Client: The target is a DUF1801 domain-containing protein from a Nitrososphaerota archaeon.

Target sequence: MDCRGVESVSDPRKDVNQLLKTYDPRVSELAQKLRKLVKKTLPDAVETVKWGNPMYLLDGKNLAWIVGYSDHADLGFFVGAKLDSKLLEGTGKGIRHIKVRNEDDIKEAEFVRLLKEAAKLV

Starting minibinder: PILSEEEQYDLMEFAQLLLDGGEDVSREQIQKVYNMAMEARYAGNTDEDYEQIIAYAEYRLKQ

Folding the sequences together gives this model.
């Protein structure tokens, strides 16, 4: 049996494609755009699923994550406190995130700059 | 996601502190993340990452 047309027994919480499909369709589309941007900006980063979210690691270190909520997606940065952007929100010791409610919130040049800077700091 | 947005950020922050050596993680922080991971397990989440957190927290809380 060719498995390409039939999903194998897998935990959708471990497959980024399947995980994104669990979001509201509009949020899923935003999350996919963020995912494509991260993968294009940091082709050496490993994409996986950790704690129910798409997670990006560089050299085994946590770099960024994506999470979808009812009306927005977040692009999170583990070293966010060391980054400089008015788009960053959060009060944690190191983590910060950018809230994306629509395509206009995807400030591609700024996100690319932040991702590359974060990659140097991890 | 099973966890609230705030809980997700707390879990992510805690996990990073542990990966950075874990020496400054208080018992209160360990208990908080343990409780959150147990909630995920109870809700049916059998994610290996949550199980690893649970095992680590149980070890630390016995000390």
């Amino acid at each position: 049996m060719d498995c390409r047309g039939v999903e194998s027994v897998s935990d959708p919480r471990k497959d980024v494609n399947q995980l994104l499909k669990t979001y509201d369709p509009r949020v899923s589309e935003l999350a996919q755009k963020l995912r494509k941007l991260v993968k294009k900006t940091l082709p050496d980063a490993v994409e996986t699923v950790k704690w129910g979210n798409p997670m990006y690691l560089l050299d085994g270190k946590n770099l960024a994550w994506i999470v979808g909520y009812s009306d927005h997606a977040d692009l999170g940065f583990f070293v966010g406190a060391k980054l400089d952007s008015k788009l960053l929100e959060g009060t944690g010791k190191g983590i910060r995130h950018i809230k994306v409610r629509n395509e206009d919130d995807i400030k591609e040049a700024e996100f690319v700059r932040l991702l590359k800077e974060a990659a140097k700091l991890v | 996601p099973i966890l609230s947005e705030e809980e997700q950020y707390d879990l992510m922050e805690f996990a990073q502190l542990l990966l950075d050596g874990g020496e400054d993680v208080s018992r209160e922080q360990i208990q908080k993340v343990y409780n959150m991971a147990m909630e995920a397990r109870y809700a049916g989440n059998t994610d290996e990452d949550y199980e690893q957190i649970i095992a680590y927290a149980e070890y630390r809380l016995k000390q």

Consultant: Every structure and outcome here comes from a prediction model, and none of it has been measured.

Client: The first trial is M12F, in the binder's first helix. What happens?

Consultant: It is predicted to improve binding greatly. Met12 lies against the target's Trp51, Met55, Trp65 and Phe78. Phe12 keeps these neighbours and also reaches Asn53 and Val67. A broad, rigid ring probably fills this largely aromatic pocket better than a flexible chain does. This design becomes the parent, the one on which further substitutions are made.

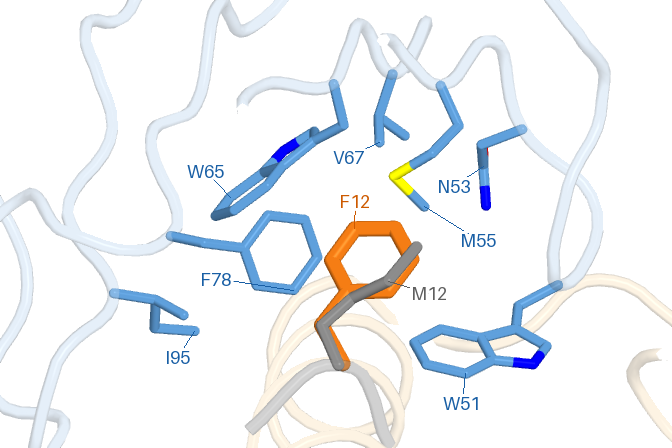
M12F among the target's Trp51, Met55, Trp65 and Phe78, with the old side chain gray, the new one orange and target residues blue. Throughout, dashed lines are the polar contacts of just the one model drawn; only those that persist from model to model count as bonds in the text.

Client: What about Q16S with L19A, further along that helix?

Consultant: The pair ranks higher. Gln16 hydrogen-bonds to the target's Asn62, whereas Ser16 bonds to the backbone of Phe78, staying against that residue and touching Gly94. Ala19 gives up leucine's contact with the target's Trp51. Smaller side chains may let the helix settle more snugly, though neither can be credited alone. Both join the parent.

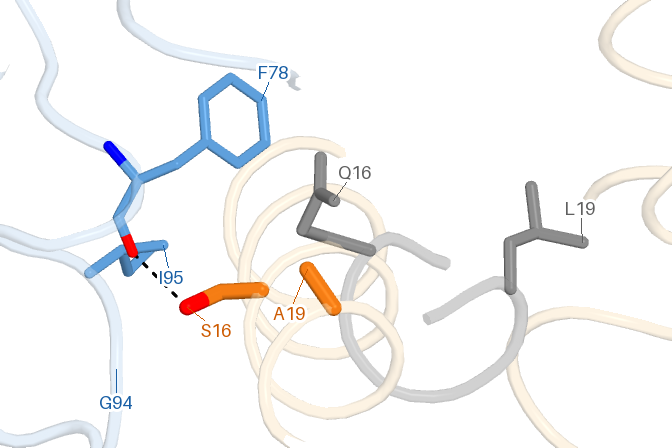
Q16S and L19A near the target's Phe78, Gly94 and Ile95, with the old binder overlaid on the new pose.

Client: How does Q8Y fare?

Consultant: Computed binding drops sharply. Gln8, in the first helix, hydrogen-bonds to the target's Asn53 and Tyr69. With tyrosine, the model cannot place the binder reliably. The ring may be too bulky for a spot that suits a slender polar chain.

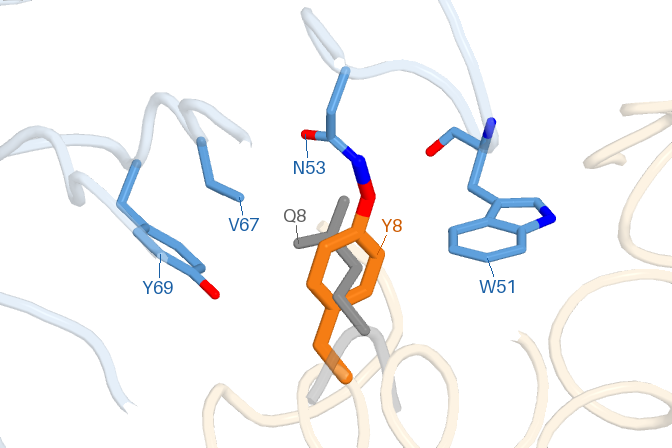
Q8Y beside the target's Trp51, Asn53, Val67 and Tyr69.

Client: And E5F together with S16L?

Consultant: That design is much less likely to bind, by the model. Glu5, early in the first helix, rests on the target's Tyr69, but Phe5 finds no lasting partner. Leu16 meets the target's Trp65 and Phe78 without serine's backbone bond. The binder shifts, and its Gln8 loses its hydrogen bonds. Leucine may be pushing the helix out of place, but either substitution could be responsible.

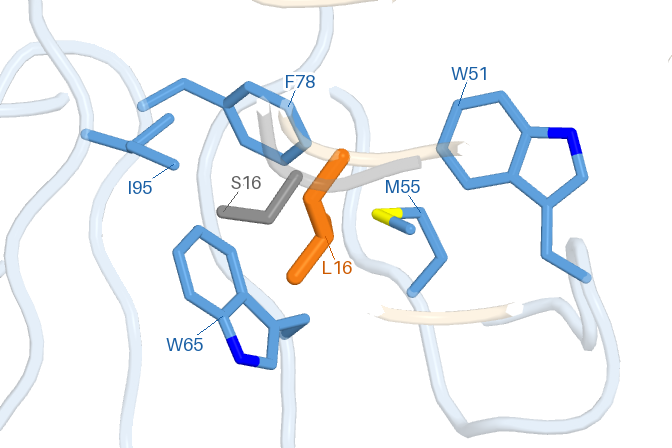
S16L near the target's Trp65 and Phe78, with the old binder superimposed on the new pose.

Client: What does D20T do?

Consultant: It leaves the ranking about the same. Asp20, in the first helix, forms a salt bridge with the target's Lys82, while Thr20 makes no consistent contact. The bridge seems to add little, as is common for charge pairs exposed to water. The parent keeps Asp20.

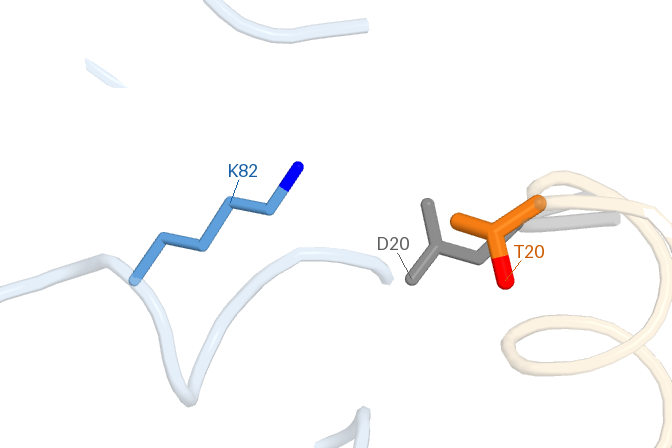
D20T and the target's Lys82.

Client: Suppose E13R is combined with D49E, in the third helix?

Consultant: They are predicted to impair binding severely. The binder's Glu13 hydrogen-bonds to the target's loop backbone at Lys93, Gly94 and Ile95. Its Asp49 sits against the target's Lys50 and Trp51, bonding to Trp51 through its own backbone. The variant has no dependable placement. Arginine cannot accept hydrogen bonds as a carboxylate does, and glutamate lengthens a closely seated side chain, so both are plausible causes.

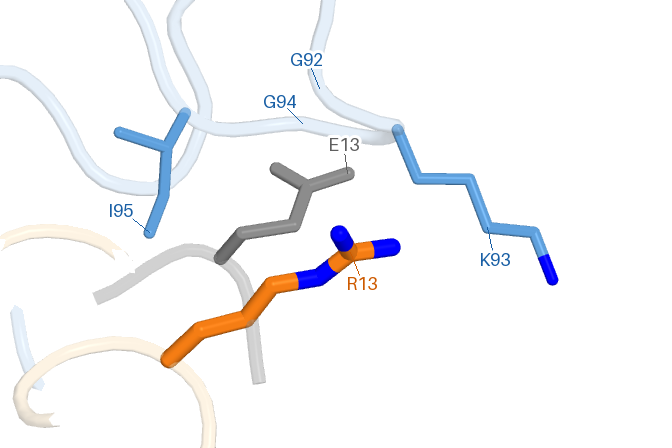
E13R at the target's Gly92, Lys93, Gly94 and Ile95.

Client: How about Y9W?

Consultant: It ranks lower. Tyr9, in the first helix, hydrogen-bonds to the target's Asp74 and His97. Trp9 still lies against Ile95 and His97 and reaches Gly90 and Arg96, but makes neither bond. The extra surface apparently fails to make up for a well-placed hydroxyl.

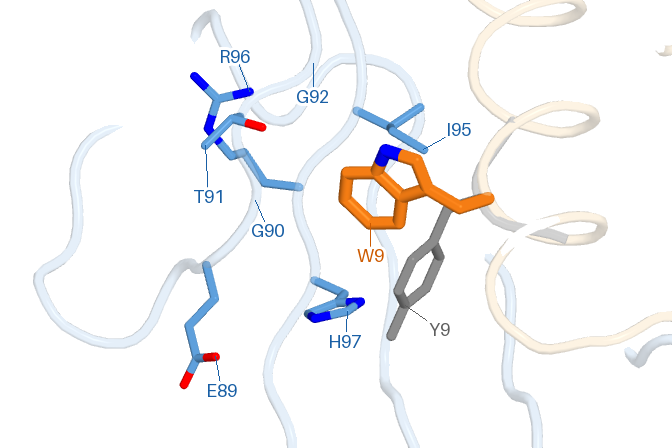
Y9W with the target's Gly90, Ile95, Arg96 and His97.

Client: What comes of L11H and F12H?

Consultant: Computed binding goes down steeply. In the parent, both first-helix residues touch the target's Trp51, and Phe12 extends to Trp65 and Phe78. With the histidines, the model finds no convincing arrangement. Histidine is a ring too, but a polar one, and burying it on this greasy surface is probably costly. The pair's effects cannot be separated.

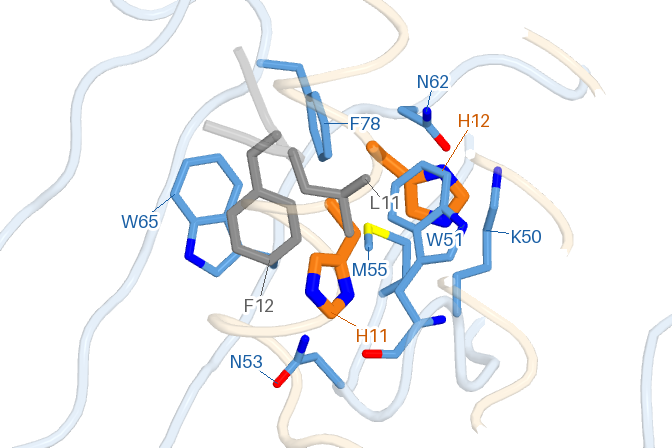
L11H and F12H near the target's Trp51, Trp65 and Phe78, with the variant laid onto the parent's pose.

Client: And S16A with D49L?

Consultant: By the model, this variant is far less likely to bind. Its position on the target is uncertain, so only the old contacts offer clues. Alanine lacks the hydroxyl with which Ser16 can bond to the backbone of the target's Phe78. Leucine puts a bulkier hydrophobic group where Asp49 meets the target's Lys50 and Trp51. Either might unseat the binder.

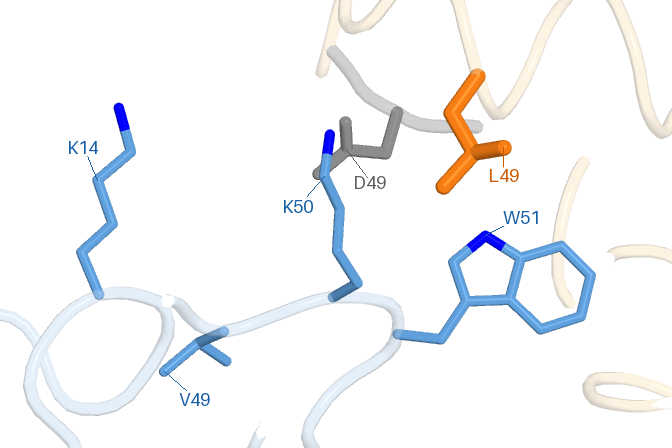
D49L beside the target's Lys14, Val49, Lys50 and Trp51.

Client: What is the result for Y9I plus E13K?

Consultant: It ranks far lower. Ile9 only grazes the target's Ile95 and His97, and tyrosine's hydrogen bonds are gone. Lys13 still touches Ile95 but loses glutamate's bonds to the loop backbone. Like arginine, lysine is a donor where the target seems to want an acceptor, although the loss at binder position 9 may matter as much.

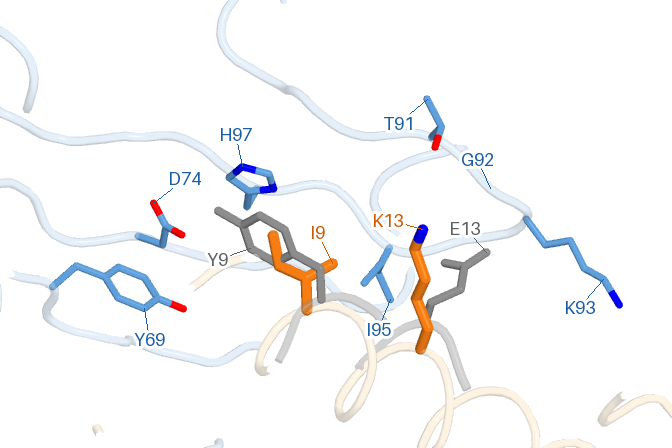
Y9I and E13K near the target's Asp74, Lys93, Ile95 and His97.

Client: What about D49T and I53A, both in the third helix?

Consultant: The pair is predicted to impair binding greatly. Thr49 stays against the target's Lys50 and Trp51, but the backbone hydrogen bond disappears. Ala53 hardly reaches Trp51, which Ile53 rests on. The binder's Glu13 also loses part of its hold on the target's loop. A looser fit around Trp51 may be spreading across the interface.

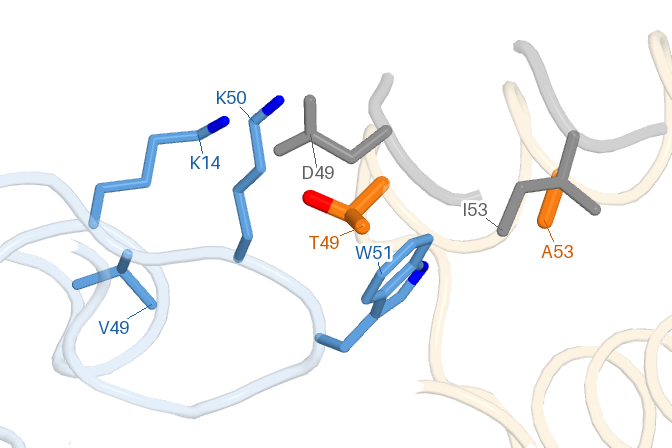
D49T and I53A by the target's Val49, Lys50 and Trp51.

Client: How does E13Y do on its own?

Consultant: Computed binding falls a long way, and the model offers no trustworthy complex. This isolates binder position 13. Tyrosine carries no positive charge yet still ranks poorly, which suggests that glutamate's particular fit to the backbone of the target's Lys93, Gly94 and Ile95 is what matters.

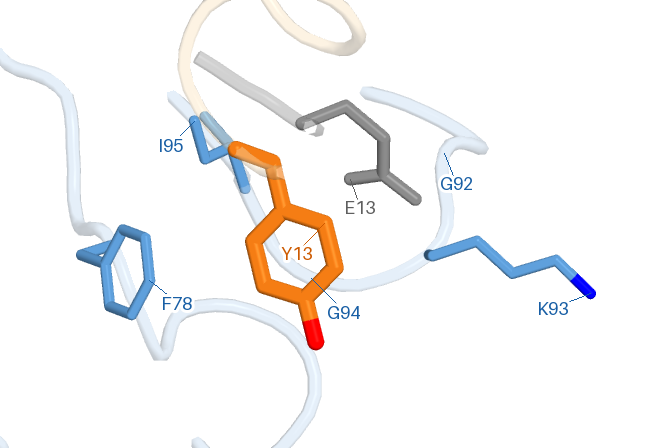
E13Y against the target's loop from Gly92 to Ile95.

Client: And S16L paired with D49W?

Consultant: That ranks much lower too. Leu16 contacts the target's Trp51, Trp65 and Phe78, and Trp49 touches Trp51, but the backbone bonds at both positions are lost and the binder adopts a different pose. These larger side chains probably cannot fit the parent's arrangement, however well their chemistry matches the aromatic surface.

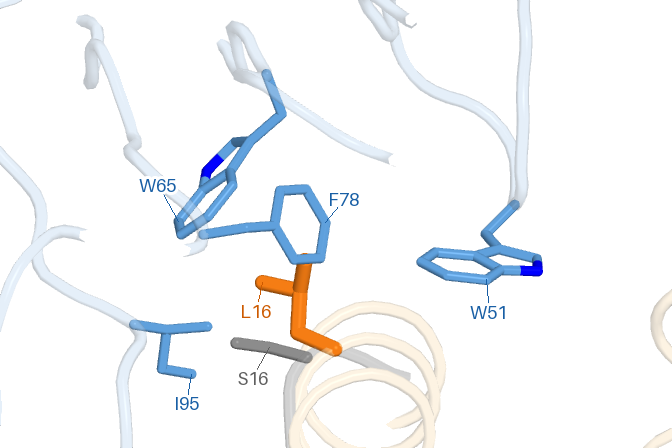
S16L near the target's Trp51, Trp65 and Phe78, with the old binder overlaid on the new pose.

Client: What happens with D49L and I53L?

Consultant: The model makes this design far less likely to bind. Both parent residues touch the target's Trp51, and the variant cannot be positioned with any certainty. Leu49 again appears in a poor performer, which hints at crowding, but Leu53 also changes the shape presented to that ring.

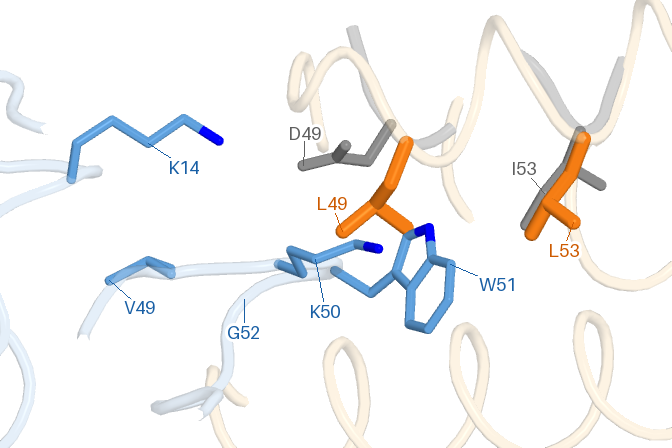
D49L and I53L near the target's Lys50, Trp51 and Gly52, with the variant placed on the parent's pose.

Client: How about E5W with Y9S?

Consultant: Computed binding is far lower. Trp5 lies on the target's Tyr69, as Glu5 does. Ser9 just brushes Ile95 and makes no bond to Asp74 or His97. Serine has a hydroxyl, but presumably needs tyrosine's reach to deliver it. Trp5 may share the blame.

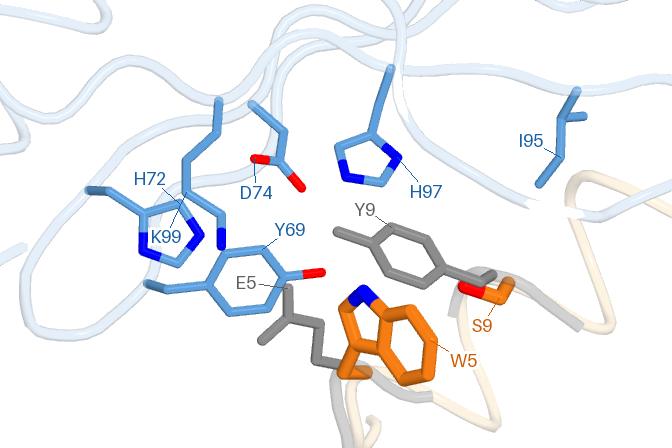
E5W and Y9S near the target's Tyr69, Asp74, Ile95 and His97.

Client: And D49A together with I53T?

Consultant: They are predicted to improve binding greatly. Ala49 keeps the contacts with the target's Lys50 and Trp51, including the backbone bond. Thr53 replaces isoleucine's nonpolar contact with a hydrogen bond to Trp51. Elsewhere, the binder's Glu5 gains a salt bridge to the target's Lys99, and its Tyr9 trades a bond to His97 for one to Tyr69. A small, helix-friendly alanine beside a polar partner for the tryptophan may seat the third helix better, though neither is tested alone. This becomes the parent.

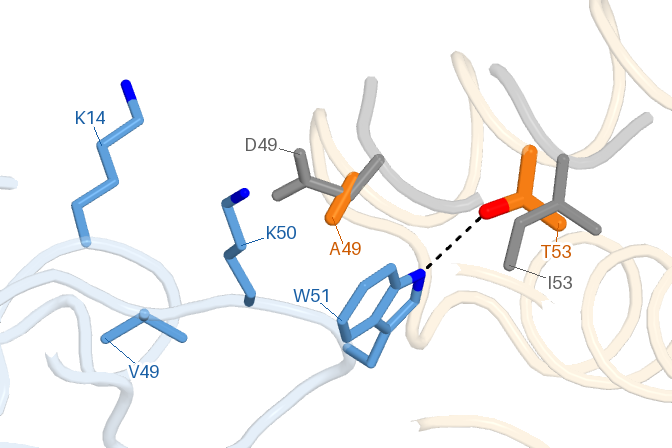
D49A and I53T beside the target's Val49, Lys50 and Trp51.

Client: What does N45V do, in the loop before the third helix?

Consultant: Computed binding is essentially unchanged. In this parent, Asn45 has no persistent contact, and Val45 only skims the target's Arg13. The position seems peripheral, and asparagine stays.

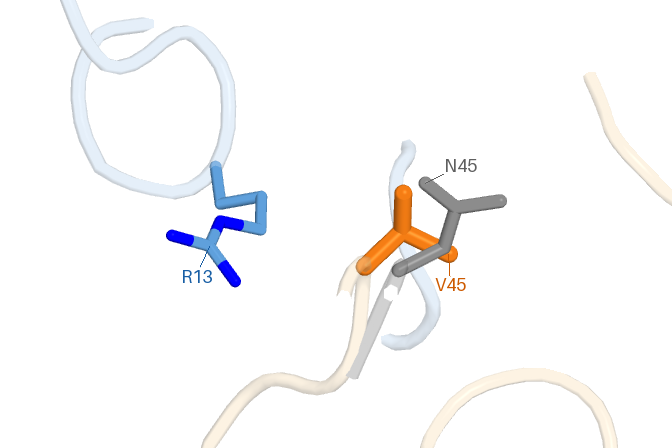
N45V near the target's Arg13.

Client: What about S4T with Q8Y?

Consultant: The combination ranks far lower, with no reliable pose. Ser4, in the binder's opening loop, has no regular contact, and Gln8 now only lightly touches the target's Trp51, Asn53 and Tyr69. Since Q8Y alone also ranks far lower, it is the likelier cause. With little contact left to lose, a lack of room for the ring is a reasonable inference.

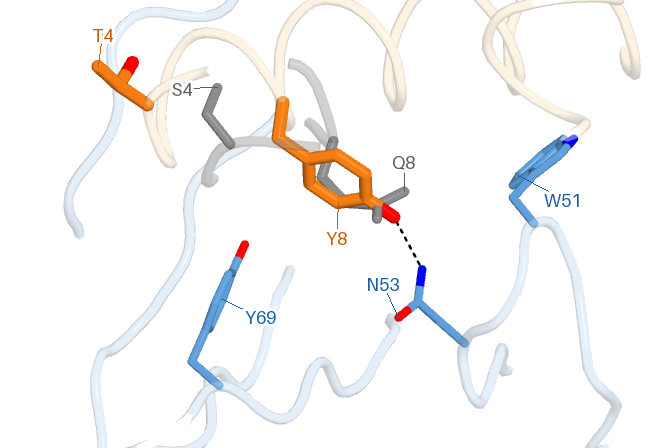
S4T and Q8Y near the target's Trp51, Asn53 and Tyr69.

Client: Which design comes out best overall?

Consultant: The one carrying M12F, Q16S, L19A, D49A and I53T. It ranks far above the start, and the model is confident in its interface.

Final sequence: PILSEEEQYDLFEFASLLADGGEDVSREQIQKVYNMAMEARYAGNTDEAYEQTIAYAEYRLKQ

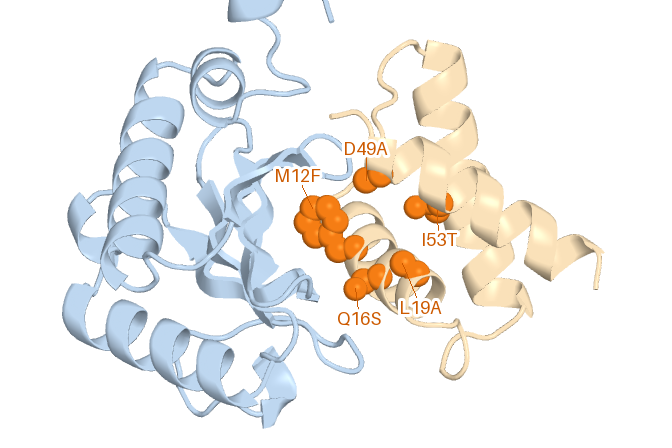
The final complex, with the target pale blue, the binder pale orange and side chains that differ from the start shown as orange spheres.

Client: So what does this target want from a binder?

Consultant: The predictions favor a hydrophobic centre with precisely placed polar groups around it. Phenylalanine at binder position 12 fills the pocket formed by the target's Trp51, Met55, Trp65, Val67 and Phe78. The binder's Leu11, Ala15, Ala49, Tyr50 and Thr53 surround the target's Trp51, with a small residue at 49 and a short hydrogen-bonding one at 53 favored as a pair.

Around that centre, the model prefers the binder's Glu13 for bonding to the target's backbone from Lys93 to Ile95, and its Tyr9 for lying on Ile95 and His97 while bonding to Asp74 and Tyr69. Binder position 16 appears to suit a small polar residue: in the final design, Ser16 touches the target's Phe78 and bonds to Asn62. The binder's Glu5 pairs with the target's Lys99, while binder positions 20 and 45 tolerate the substitutions tried.

The predictions argue against tyrosine at binder position 8 or 13, and against tryptophan at 9. On the less certain evidence of paired substitutions, they also disfavor positive charge at 13, histidines at 11 and 12, large aromatics at 5, shorter side chains at 9, and added bulk at 16 or 49.